Client: This site on a Burkholderiaceae lysozyme is mostly helical, with aromatic and aliphatic side chains lying among acidic and basic ones. How does a nanobody cover the greasy parts while accommodating the charges?

The target sequence: MIISLSEIETRFNRDIWLPLYQFEYDALVSVAFNCGAFRGSNALIAQINSGEHGKMFDFLLSYRIGNNAKLKRRRFQEARLFETGIYDATH

The starting nanobody: QVQLQESGGGLVQAGGSLRLSCAASGIIDNFEFMAWYRQTPGKQRERIAIIFKDGDTKYVDSVKGRFTISRDDAKNTMYLQMNSLIPEDTAVYYCNLLLDRSGSWERFWGRGTQVTVSS

This is the structural model for those sequences.
Amino acid sequence: MIISLSEIETRFNRDIWLPLYQFEYDALVSVAFNCGAFRGSNALIAQINSGEHGKMFDFLLSYRIGNNAKLKRRRFQEARLFETGIYDATH
Amino acid sequence: QVQLQESGGGLVQAGGSLRLSCAASGIIDNFEFMAWYRQTPGKQRERIAIIFKDGDTKYVDSVKGRFTISRDDAKNTMYLQMNSLIPEDTAVYYCNLLLDRSGSWERFWGRGTQVTVSS
């Protein structure tokens, strides 16, 4: 099943209980959309709702990357956006 | 093989300053960031400052304006300048490095250096 951006946002708006800056929210939506699996968002939501905001960076770095180098780089960019608020793809 | 060595810790009076150093040995050309963590007894280690390969930095609120992270690329050394120290800054300070490995990430940690701030 192809999951739409609006389905992800509806899920996040309903199920994430902690406040997020817009750049944090955007990073999480990017990860969920890239993963394409509705159930894959359960772990993202659980991690952010745990209240351990400071562990989110390390969680995202390795989230669902398998052995795919492009996904590994994308997760790094998403984790960095979450941590710093910088929408920057240059490296 | 990458190794990290912290130095510069010690005992300091409140209001004082310290500069921590973290020297990296080995090949780190493919690093993505370096960071400082600290740990107080009975608590988990927390990241307090991070510097990315491109020079961008981020700090936790409790140290913003007082601590400055920087790098000297020629020496493969990261620094933490700590000003206006308070007793709550007392902790073991660790440096951390993330390397890009094929198929994974690899984290390296120093052994830590004690900072003690007395009133």
């Amino acid at each position: 099943m192809i999951i739409s951006l609006s389905e992800i946002e509806t899920r996040f708006n309903r199920d994430i209980w902690l406040p997020l800056y817009q750049f944090e929210y955007d990073a999480l939506v990017s990860v969920a959309f890239n993963c394409g699996a509705f159930r894959g968002s359960n772990a993202l939501i659980a991690q952010i709702n745990s209240g351990e905001h400071g562990k989110m960076f390390d969680f995202l770095l390795s989230y669902r990357i398998g052995n795919n180098a492009k996904l590994k780089r994308r997760r790094f960019q998403e984790a960095r956006l979450f941590e710093t608020g910088i929408y920057d793809a240059t490296h | 093989q990458v190794q990290l060595q912290e130095s510069g810790g010690g005992l300091v009076q409140a209001g004082g300053s310290l500069r921590l150093s973290c020297a990296a040995s080995g090949i780190i050309d493919n690093f993505e960031f370096m960071a400082w963590y600290r740990q107080t007894p009975g608590k988990q280690r927390e990241r307090i400052a991070i510097i990315f390969k491109d020079g961008d930095t981020k700090y936790v609120d409790s140290v913003k304006g007082r601590f400055t992270i920087s790098r000297d690329d020629a020496k493969n050394t990261m620094y933490l300048q700590m000003n206006s120290l308070i007793p709550e800054d007392t902790a073991v300070y660790y440096c951390n490095l993330l390397l890009d490995r094929s198929g994974s990430w690899e984290r390296f940690w120093g052994r830590g250096t004690q900072v003690t701030v007395s009133s």

Consultant: We can examine that replacement by replacement, comparing each variant with the parent, the best design so far. All structures and outcomes here are computed, with no experimental test behind them. Numbering runs sequentially along each chain, without an antibody scheme.

Client: Is S102A, in CDR3, predicted to be better, worse or the same for binding?

Consultant: About the same, by prediction. Serine and alanine both merely graze the target's Lys72, so the hydroxyl appears to contribute little. The parent stays.

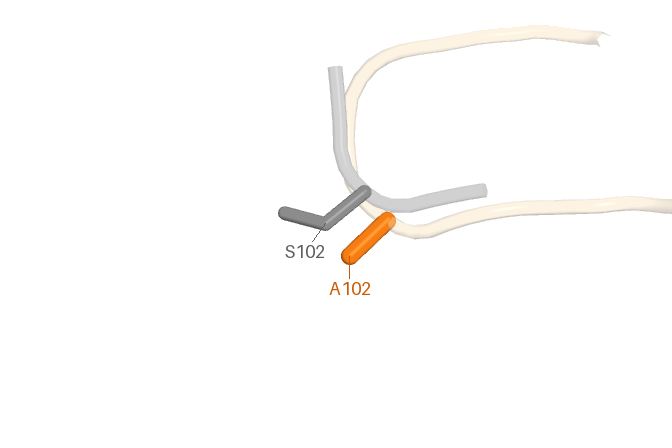
S102A, with no target residue near enough to draw; close-ups show old side chains in gray, new ones in orange and target residues in blue. Here and below, any dashes link polar atoms that lie close in one sampled model; the text goes by what most predictions agree on, which may be fewer bonds.

Client: Would D56V, in CDR2, be expected to raise or lower binding?

Consultant: Raise it, most likely. Valine gives up aspartate's salt bridge to the target's Arg80 but still rests against Arg80 and Ile86, plausibly suiting their hydrocarbon portions better. The binder's Phe33 also gains contact with the target's Leu61 and Phe76. This becomes the parent.

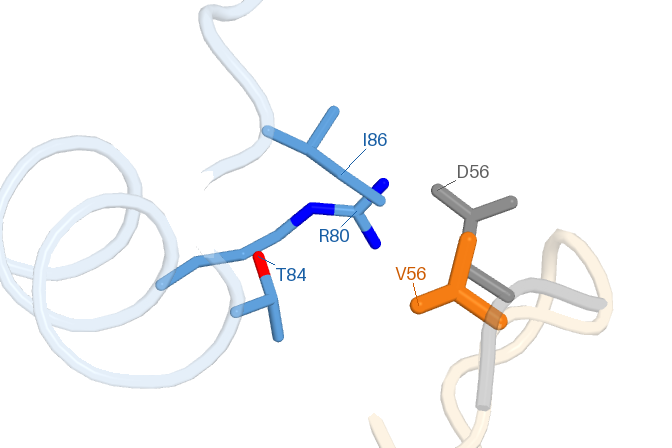
D56V beside the target's Arg80, Thr84 and Ile86.

Client: How would D54Y with G103D change the interaction?

Consultant: It is predicted to weaken it greatly. The parent's Asp54, in CDR2, pairs with the target's Arg80, while Gly103, in CDR3, skims the target around Asn67, Ala69 and Lys72. The variant cannot be placed reliably. Losing the charge pair or crowding the loop could be responsible, and neither replacement is kept.

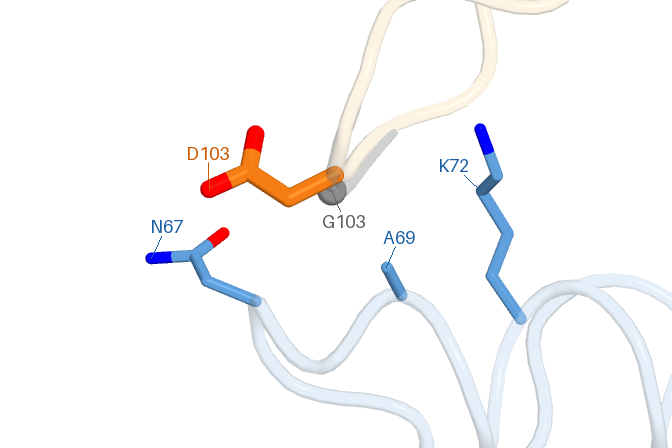
G103D near the target's Asn67, Ala69 and Lys72.

Client: Is I50V with V56S a neutral change?

Consultant: No, it's predicted to be very detrimental. In the parent's CDR2, Ile50 meets the target's Phe57, and Val56 meets Arg80 and Ile86. Both replacements remove nonpolar surface, a possible explanation, but the variant's position is uncertain and their effects are inseparable. We keep the parent.

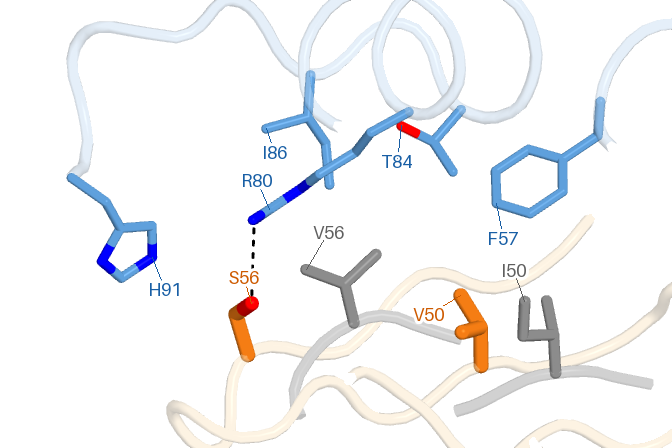
I50V and V56S with the target's Phe57, Arg80, Thr84, Ile86 and His91.

Client: Is E32Y with G103S better, worse or the same?

Consultant: Better, in the prediction. In CDR1, tyrosine loses glutamate's salt bridge to the target's Arg73 but retains contact with Phe76, which may favor an aromatic neighbor. Ser103, like the glycine, touches the target only lightly. Elsewhere, the binder's Arg47 and Asp100 each lose a salt bridge, and Trp105 reaches the target's Ile65. Both replacements enter the parent, though neither can be credited alone.

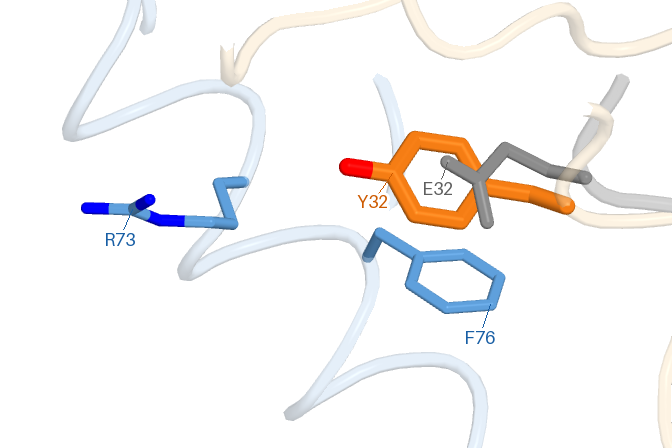
E32Y beside the target's Arg73 and Phe76.

Client: Would K53G, in CDR2, be expected to raise or lower binding?

Consultant: Neither; predicted binding stays about level. Neither lysine nor glycine makes lasting contact with the target, so the parent stands.

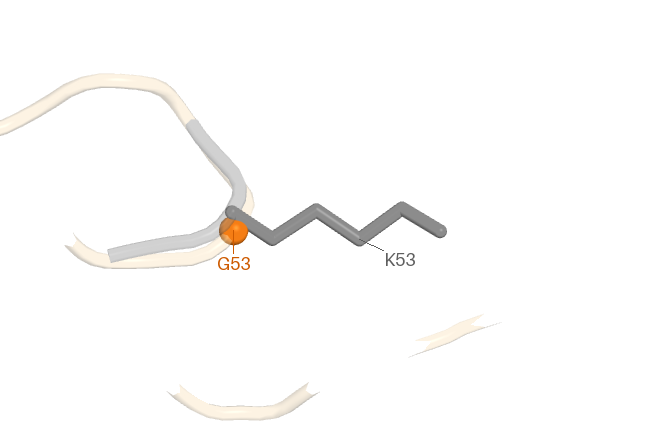
K53G, with no target residue close enough to show.

Client: How would S104D, in CDR3, change the interaction?

Consultant: It likely wouldn't change it much. Serine brushes the target's Ala69 and Lys72, whereas aspartate forms a salt bridge with Lys72. The cost of shedding water may offset that attraction. Ser104 remains.

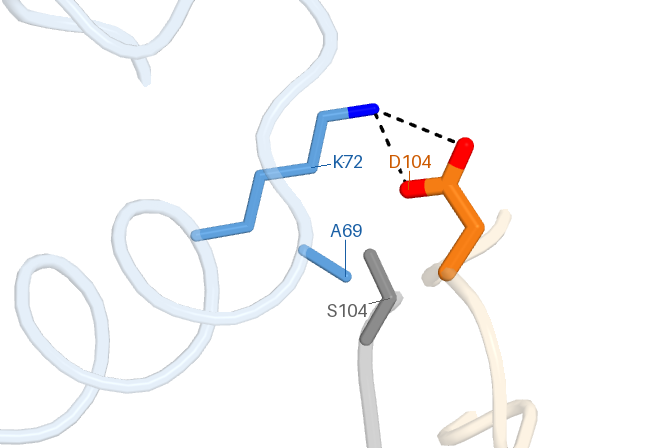
S104D near the target's Ala69 and Lys72.

Client: Is K58S, in CDR2, neutral for predicted binding?

Consultant: Yes, roughly neutral as modelled. Lysine lies against the target's Glu83 and Thr84; serine lets go of Thr84 but hydrogen-bonds to Glu83, perhaps an even trade. A few contacts return elsewhere without evident benefit, and the parent is unchanged.

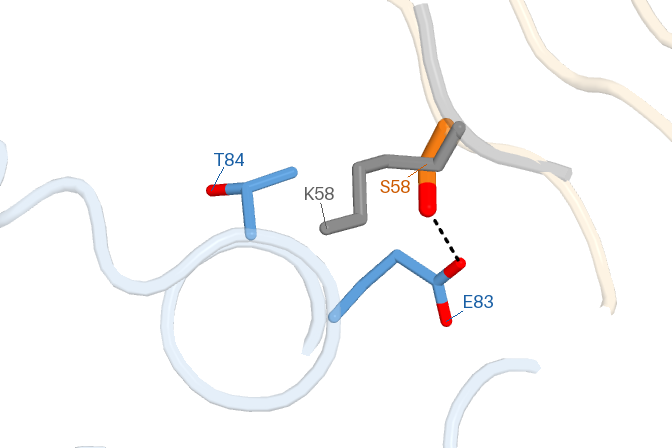
K58S beside the target's Glu83 and Thr84.

Client: Is W105L, in CDR3, better, worse or the same?

Consultant: Better, by prediction. Tryptophan touches the target's Leu61, Ile65 and Lys72 and hydrogen-bonds to the Lys72 backbone. Leucine instead settles against Lys72 and Arg73. The lost contacts hardly explain a gain, though leucine may fit the hydrocarbon stems of those basic residues more comfortably. Leu105 joins the parent.

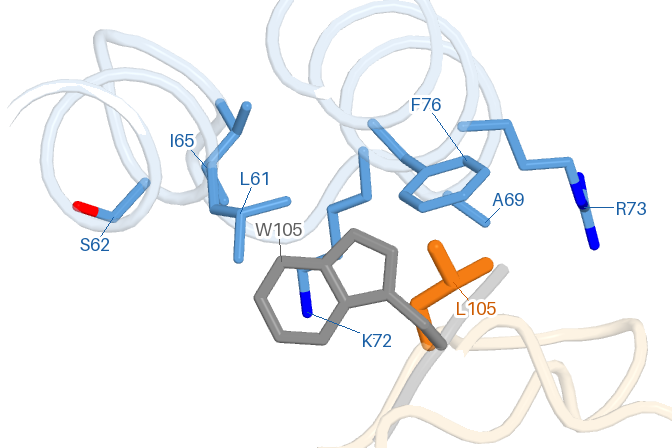
W105L among target residues including Leu61, Ile65, Lys72 and Arg73.

Client: Is D100E, in CDR3, predicted to raise or lower binding?

Consultant: Neither, most likely. Both acids form a salt bridge with the target's Arg73, suggesting that either length serves. The binder's Ser102 loses its backbone hydrogen bond to Arg73 at no apparent cost. Asp100 stays.

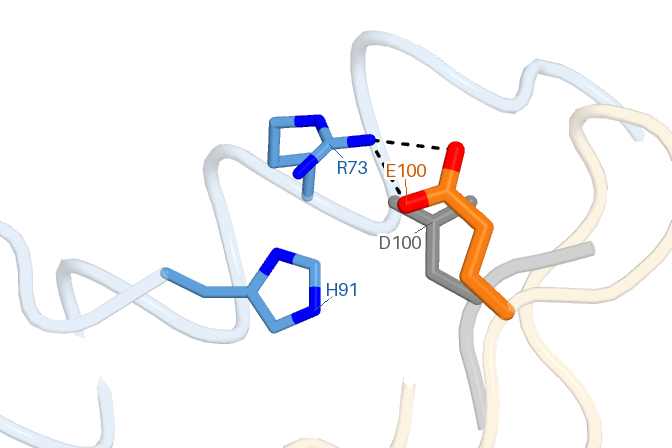
D100E with the target's Arg73 and His91.

Client: How would F52W, in CDR2, change the interaction?

Consultant: It is expected to weaken it sharply. Phenylalanine nestles among the target's Phe57, Phe76, Arg80 and Thr84. Tryptophan picks up Glu83 but loses Phe76, suggesting that the larger ring cannot seat itself the same way. We retain Phe52.

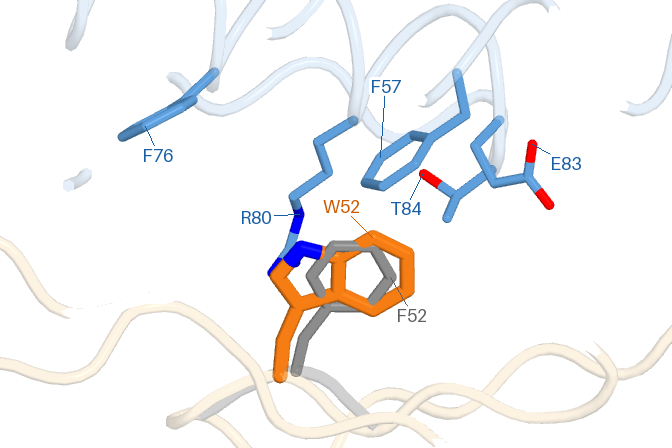
F52W among the target's Phe57, Phe76, Arg80, Glu83 and Thr84.

Client: Is K58T a neutral change?

Consultant: Yes, about neutral in the prediction. Like serine, threonine trades lysine's contact with the target's Thr84 for a hydrogen bond to Glu83. The parent holds.

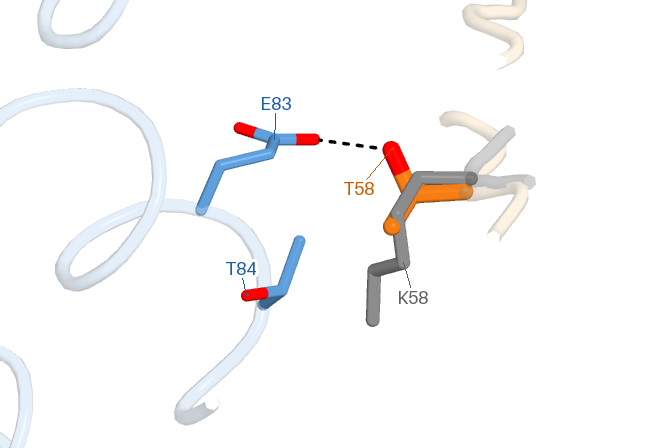
K58T next to the target's Glu83 and Thr84.

Client: Are K58T and D100E together better, worse or the same?

Consultant: Predicted to be about the same, as each is alone. Thr58 bonds to the target's Glu83, this time keeping Thr84, and Glu100 preserves the bridge to Arg73. The binder's Leu98 and Ser102 lose contacts with the target's Phe76 and Arg73, respectively. Neither replacement is adopted.

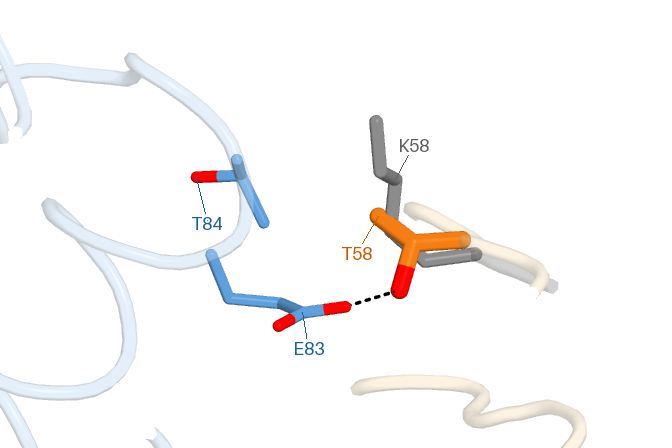
K58T, from the paired variant, with the target's Glu83 and Thr84.

Client: Would F52L with D100P be expected to raise or lower binding?

Consultant: Lower it greatly, by prediction. Leucine removes the ring that meets the target's Phe57 and Phe76, while proline removes the acid facing Arg73 and constrains the CDR3 backbone. No dependable bound arrangement emerges, and either could be at fault. The parent stays.

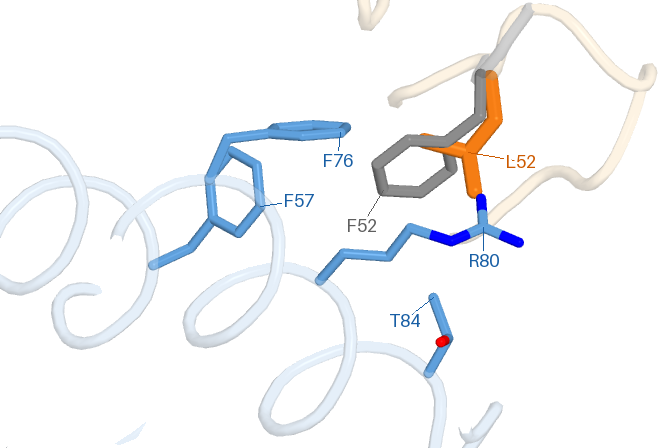
F52L laid onto the parent's pose, with the target's Phe57, Phe76, Arg80 and Thr84.

Client: How would K58R with L105A change the interaction?

Consultant: It is expected to weaken it. Arginine keeps lysine's contacts with the target's Glu83 and Thr84 and adds a hydrogen bond to the Thr84 backbone. Alanine loses leucine's hold on Arg73 and scarcely reaches Lys72. That loss is the likelier cause, although this round doesn't isolate it. Both are dropped.

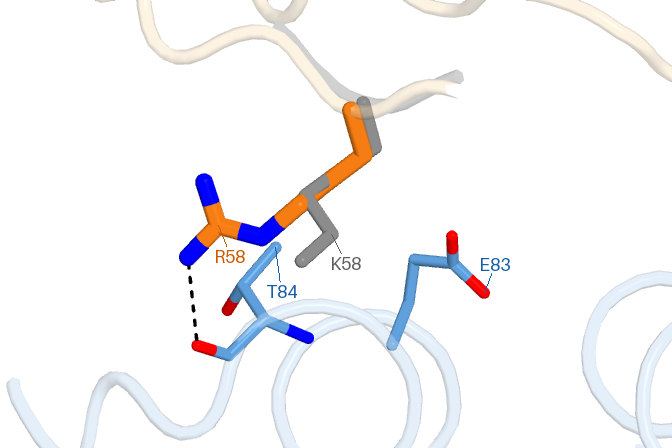
K58R beside the target's Glu83 and Thr84.

Client: Is R107F, in CDR3, neutral?

Consultant: No, it's predicted to be detrimental. Arginine forms a salt bridge with the target's Asp58, whereas phenylalanine leans on Leu61, and the binder's Leu98 slips off the target's Phe76. The new nonpolar contact apparently cannot repay the lost charge pair, so Arg107 stays.

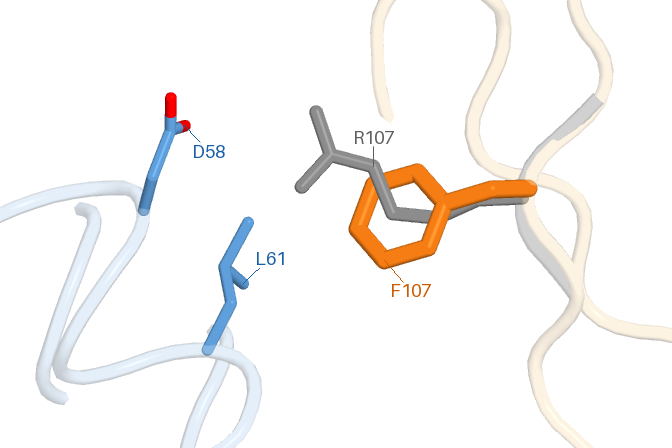
R107F with the target's Asp58 and Leu61.

Client: Is V56I better, worse or the same?

Consultant: About the same, as modelled. The parent's valine now contacts just the target's Ile86, and so does isoleucine, whose extra carbon finds no new partner. Val56 remains.

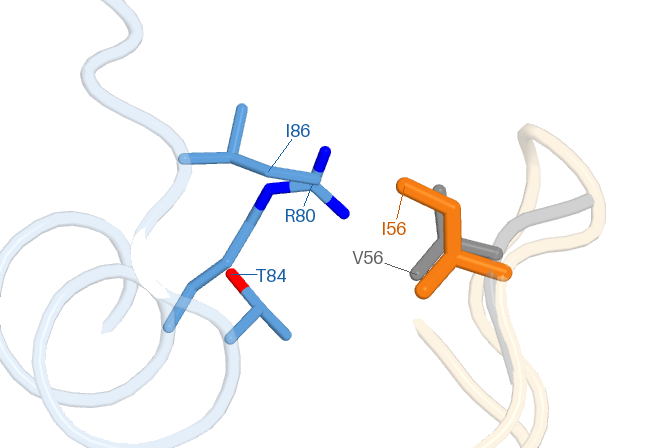
V56I near the target's Arg80, Thr84 and Ile86.

Client: Which design is best overall?

Consultant: The one carrying E32Y, D56V, G103S and W105L. Its predicted binding is far better than the starting nanobody's, and its interface is modelled with confidence.

Its sequence: QVQLQESGGGLVQAGGSLRLSCAASGIIDNFYFMAWYRQTPGKQRERIAIIFKDGVTKYVDSVKGRFTISRDDAKNTMYLQMNSLIPEDTAVYYCNLLLDRSSSLERFWGRGTQVTVSS

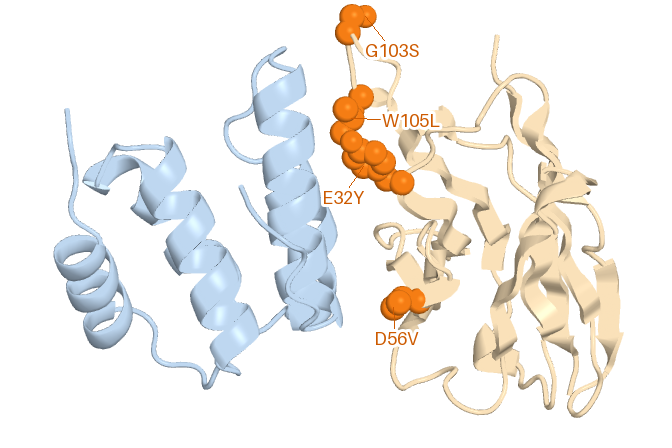
The final complex, with the target in pale blue, the binder in pale orange and side chains differing from the start as orange spheres.

Client: So what does this target want from a binder?

Consultant: The predictions favor a well-fitted nonpolar center over the target's Phe57, Leu61 and Phe76, supplied by the binder's Tyr32, Phe33, Ile50, Phe52 and Leu98. They prefer phenylalanine at binder position 52, valine or isoleucine at 56 against the target's Ile86, and leucine at 105 along its Lys72 and Arg73.

Around that center, the favored design pairs the binder's Arg107, Arg47, Asp54 and an acid at 100 with the target's Asp58, Glu83, Arg80 and Arg73, respectively. Framework residues Tyr37 and Gln44 hydrogen-bond to the target's Asp58 and Lys55. Binder positions 53, 58, 102 and 104 tolerate the single replacements tried.

The predictions argue against tryptophan at 52 or 105 and phenylalanine in place of Arg107. They also caution, from paired replacements only, against trimming the nonpolar side chains or removing the acids at 54 and 100. An extra salt bridge is no guarantee of better predicted binding: here, a side chain's fit seems to matter as much as its charge.